# A nanobody against the halobacterial protein FQU85_11945

The surface that this nanobody covered on the UPF0212 protein FQU85_11945, from Halobacteria, comprised one face of a helix, a nearby strand and the loops around them. The structures were computed, and every statement about binding is a prediction from those models, not a measurement.

Target sequence: MDRRVVLEAAVPVYDVDTADEAVRIAIAKTGDSLNPDLNYVDIGPATRECPNCGEPENAAFVAADEGLVALELELTVYNVERDEHAARIARSELGRHLADVPLAVLDVADA

Starting nanobody: QVQLQESGGGLVQAGGSLRLSCAASGTISSFWLMGWYRQAPGKEREFVATIFRNGYTLYADSVKGRFTISRDNAKNTVYLQMNSLKPEDTAVYYCAVGTRSFARPDYWGQGTQVTVSS

Residues are numbered sequentially along each chain, without an antibody numbering scheme. At the start, the binder's CDR2 reached from target helix residues D20, V23, R24 and I27 to the loop residues T47 and A59. CDR3 lay further along the helix, near A28 and G31, and joined W32 of CDR1 against strand residues D42 and I43.

## CDR2 and its neighbours

Carrying L58F, the binder was predicted to be much weaker than the starting design. L58, in CDR2, had rested against target D20, V23 and R24, whereas the variant could not be placed reliably. Leucine suits the nonpolar parts of these side chains, and a rigid ring was probably too bulky.

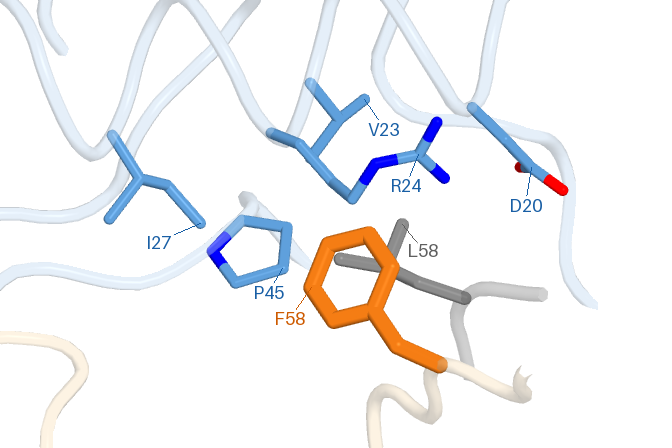
L58F near target D20, V23 and R24, with the old side chain gray, the new one orange and target residues blue. Only one of the repeated predictions is pictured each time, with dashes for its possible hydrogen bonds; a bond that most other predictions lack is treated as absent in the text.

With F52W/S101G in place, the binder was expected to bind more tightly, and both mutations were kept. In CDR2, the larger W52 retained target I27 and P45 and added G44. In CDR3, G101 replaced serine's packing with backbone hydrogen bonds to target D42 and I43, perhaps by approaching the strand more closely. Hydrogen bonds elsewhere were both gained and lost, and neither mutation could be credited alone.

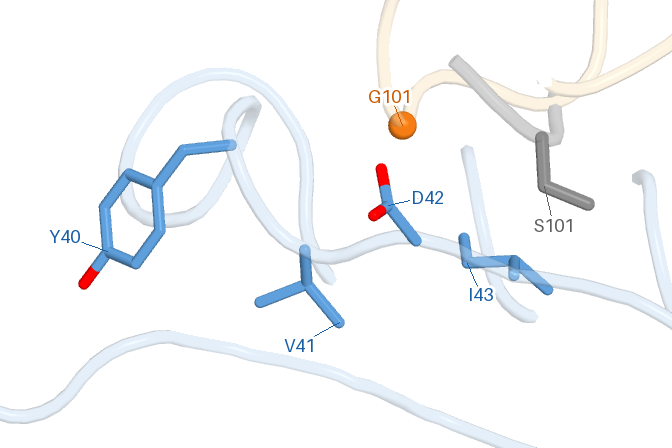
S101G beside target D42 and I43, with the old binder laid onto the new pose.

After L58N/R104H, the modelled hold on the target was looser than that of the best design so far. No dependable pose emerged. R104, in CDR3, had made no steady contact, so the likelier cause was putting a polar amide where leucine had covered target V23.

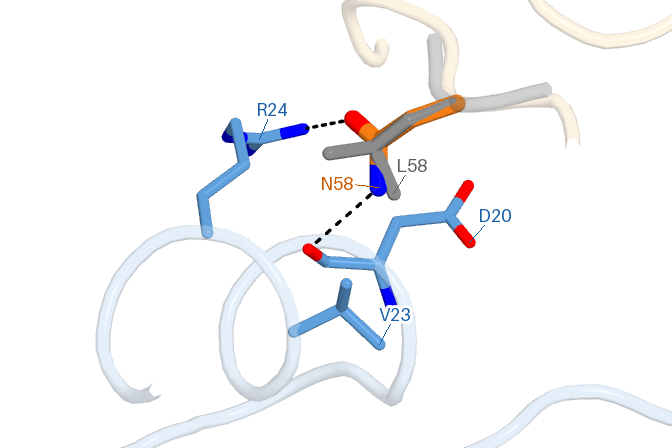
L58N near target D20, V23 and R24.

The L58R/R104I variant showed greatly reduced predicted binding. Its placement was also uncertain. Arginine at 58 might have paired with target D20, but it would also have brought a long, positive side chain beside target R24.

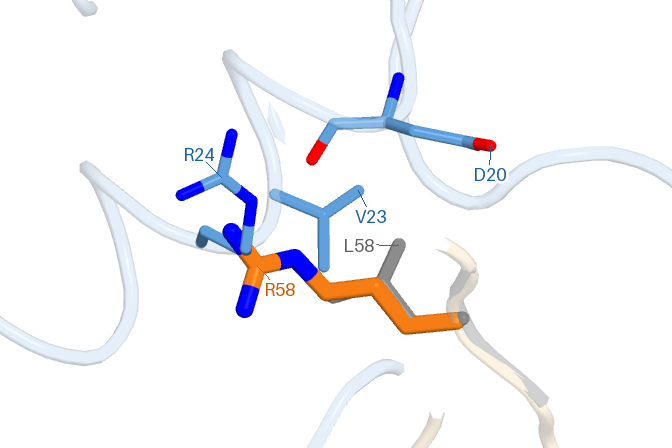
L58R near target D20, V23 and R24, laid onto the earlier pose.

Carrying R53E, the binder was probably far weaker. R53, in CDR2, had sat near the like charge of target R4, yet reversing its charge left no convincing complex. Repulsion from the target's acidic D42 and E74 may have outweighed any benefit.

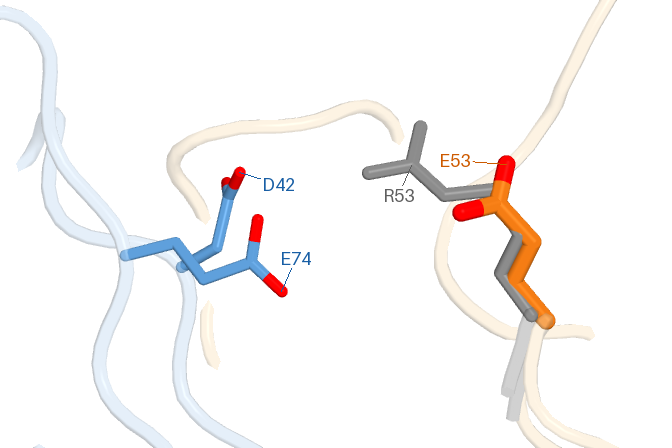
R53E with target D42 and E74.

Once W32Y/L58W was introduced, computed binding became much looser. The binder's W32 had lain against target D42, I43 and E74 and hydrogen-bonded to the I43 backbone. The variant had no well-defined pose, and either losing this indole or crowding position 58 could have been responsible.

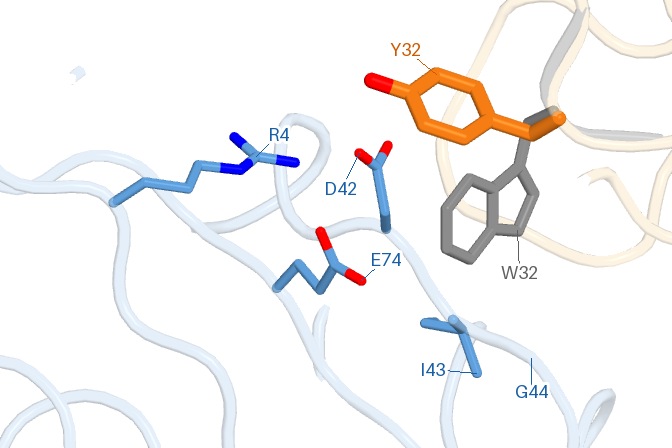
W32Y near target D42, I43 and E74, laid onto the earlier pose.

## CDR3 and the helix face

After F102T/R104S, the binder was predicted to hold on more tightly, and this became the best design so far. F102 had contacted target G31 and N35, while the smaller T102 only grazed N39, V41 and I43. Position 104 made no steady contact before or after, so the contacts did not explain the gain.

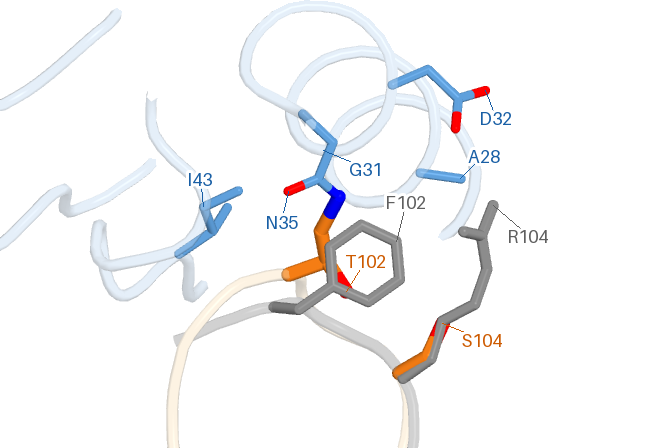
F102T/R104S with target G31, N35 and I43.

The A103Y variant showed improved predicted binding and was carried forward. Alanine had by then touched only target I27. Tyrosine spread across I27, A28, G31 and I43 and hydrogen-bonded to D32. Small helix residues such as alanine and glycine leave room for a flat ring, which here could apparently cover nonpolar surface while its hydroxyl reached an acid.

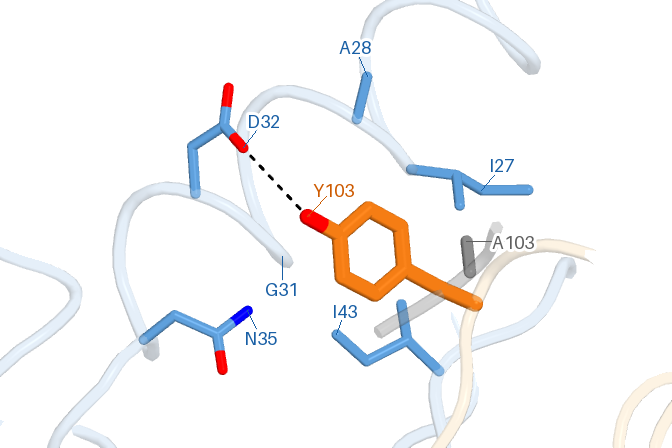
A103Y among target I27, A28, G31, D32 and I43.

Carrying L58V/R100N, the binder was probably stronger again, and both mutations stayed. V58 kept all three of leucine's helix contacts, and the binder's Y59 regained a backbone hydrogen bond to target D20. N100, in CDR3, only brushed target D42, giving up arginine's salt bridge there but also its closeness to the positive R4. A salt bridge from binder R53 to target E74 disappeared too. Better fit at 58 or less repulsion at 100 might have paid for these losses.

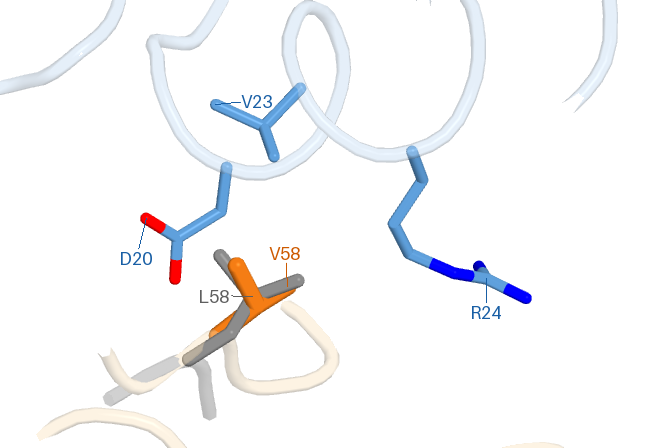
L58V against target D20, V23 and R24.

With Y103R, the binder was expected to bind far more loosely than the best design so far. Tyrosine's contacts gave way to an unresolved pose. Although arginine could in principle pair with target D32, a flexible, charged chain was probably a poor cover for I27 and I43.

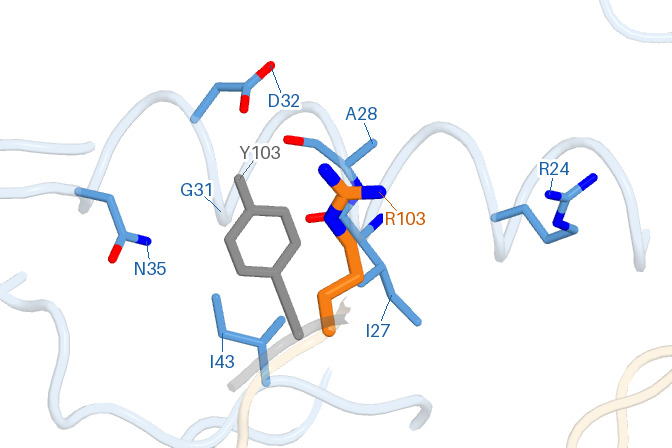
Y103R near target I27, D32 and I43, laid onto the earlier pose.

After Y59F/Y103W, the predicted grip loosened. F59, in CDR2, preserved the hydrogen bond to target D20, which required only its backbone. W103 still met target I27, G31 and I43 but lost A28 and the bond to D32, making it the likelier cause.

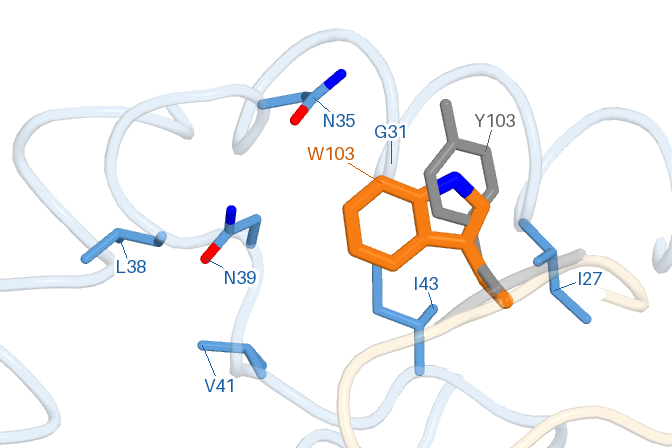
Y103W beside target I27, G31 and I43.

The T57A/G101L variant showed sharply reduced binding in the model and could not be positioned with confidence. T57, in CDR2, had made only glancing contact with target D20, whereas G101 had bonded to D42 through its backbone. Leucine may have obstructed that close approach, although it was not tested alone.

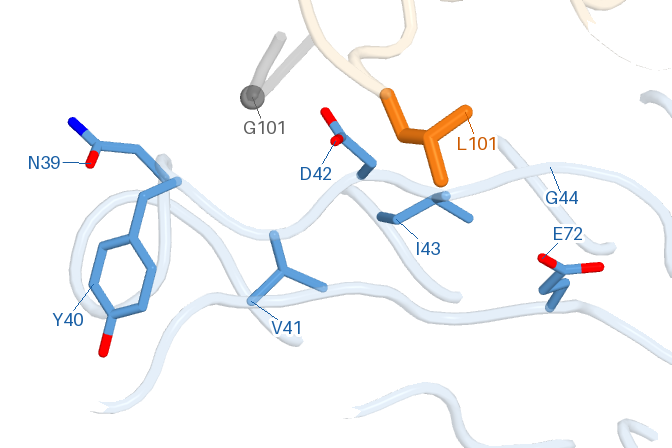
G101L near target D42 and I43, laid onto the earlier pose.

Carrying T102K, the binder was predicted to be stronger, and the mutation was retained. Threonine had lightly touched target D42 and I43, and lysine made no steady contact at all. The contacts therefore offered no explanation, though long-range attraction to this acidic target was possible.

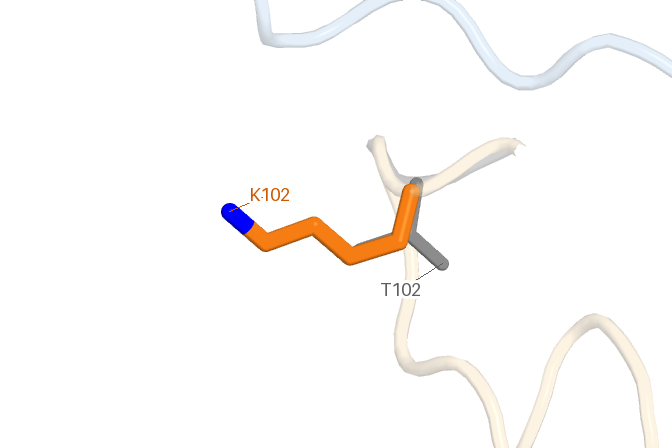
T102K, with no target residue close enough to be drawn.

## Around the target strand

Once W32F was made, the binder was expected to bind much more loosely than the best design so far. Phenylalanine kept target D42, I43 and G44 but lost E74 and the hydrogen bond to the I43 backbone, and binder N100 lost contact with D42. Tryptophan's extra reach and its ring NH, a donor that phenylalanine lacks, probably both mattered.

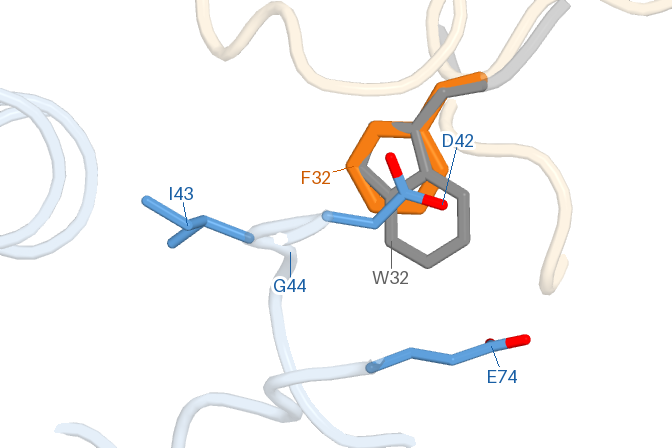
W32F against target D42, I43, G44 and E74.

After Y103E, the computed hold was weaker. Glutamate still touched target I27 and I43 and hydrogen-bonded to N35, and binder R53 regained its salt bridge to E74. These apparently did not offset losing A28, G31 and the bond to D32, whose negative charge may also have repelled glutamate.

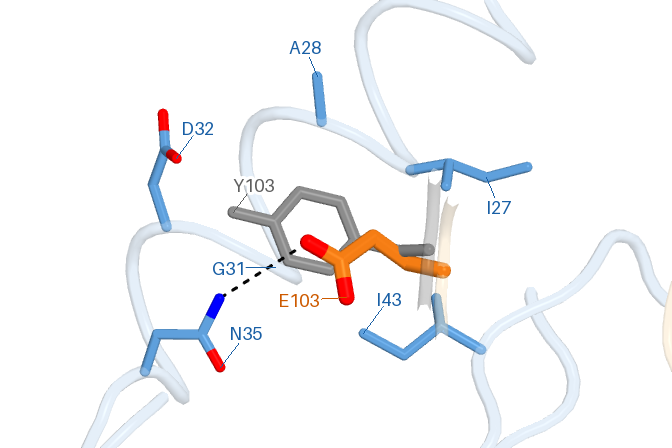
Y103E among target I27, D32, N35 and I43.

The N54Y/V58N variant showed a large fall in predicted binding, with no trustworthy pose. In CDR2, N54 had hydrogen-bonded to the backbone of target P45 and lain against T47. The pair removed both this compact amide and valine's nonpolar helix contact, so their effects could not be separated.

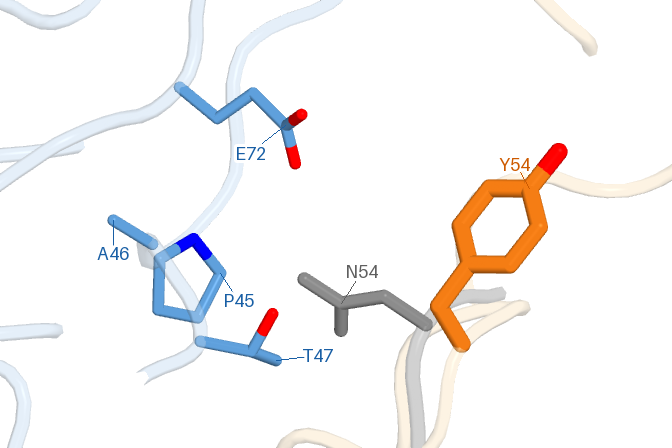
N54Y near target P45 and T47, laid onto the earlier pose.

## The interface as a whole

The best design overall was the one obtained with T102K. It differed from the start by F52W/L58V/R100N/S101G/F102K/A103Y/R104S and was predicted to bind far better, with a confidently modelled interface.

Final nanobody: QVQLQESGGGLVQAGGSLRLSCAASGTISSFWLMGWYRQAPGKEREFVATIWRNGYTVYADSVKGRFTISRDNAKNTVYLQMNSLKPEDTAVYYCAVGTNGKYSPDYWGQGTQVTVSS

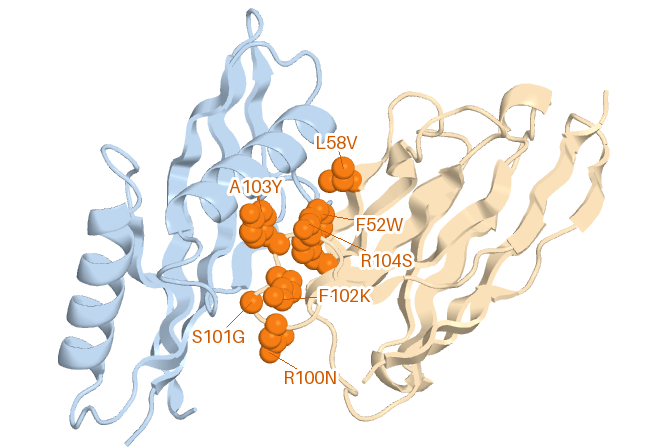
The final complex, with the target pale blue, the binder pale orange and side chains that differ from the start as orange spheres.

Along the target strand, the predictions favored tryptophan at binder position 32, bonded to the I43 backbone, and glycine at 101 beside D42. On the helix, they favored tyrosine at 103, covering I27, A28 and G31 while reaching D32, and a modest aliphatic residue at 58 against D20, V23 and R24. Between these sites, W52 covered target I27 and P45. The binder's N54 and Y56 supplied hydrogen bonds to the target backbone, while F47 met target R24 and K64 paired with D20.

The predictions argued against phenylalanine at 32, an acid at 53 and either charge at 103. Every design with an aromatic, polar or charged residue at 58 also fared worse, although only phenylalanine was tested alone. Position 102 needed no direct contact, and the favored lysine there suggested that residues outside the contact surface were still worth varying.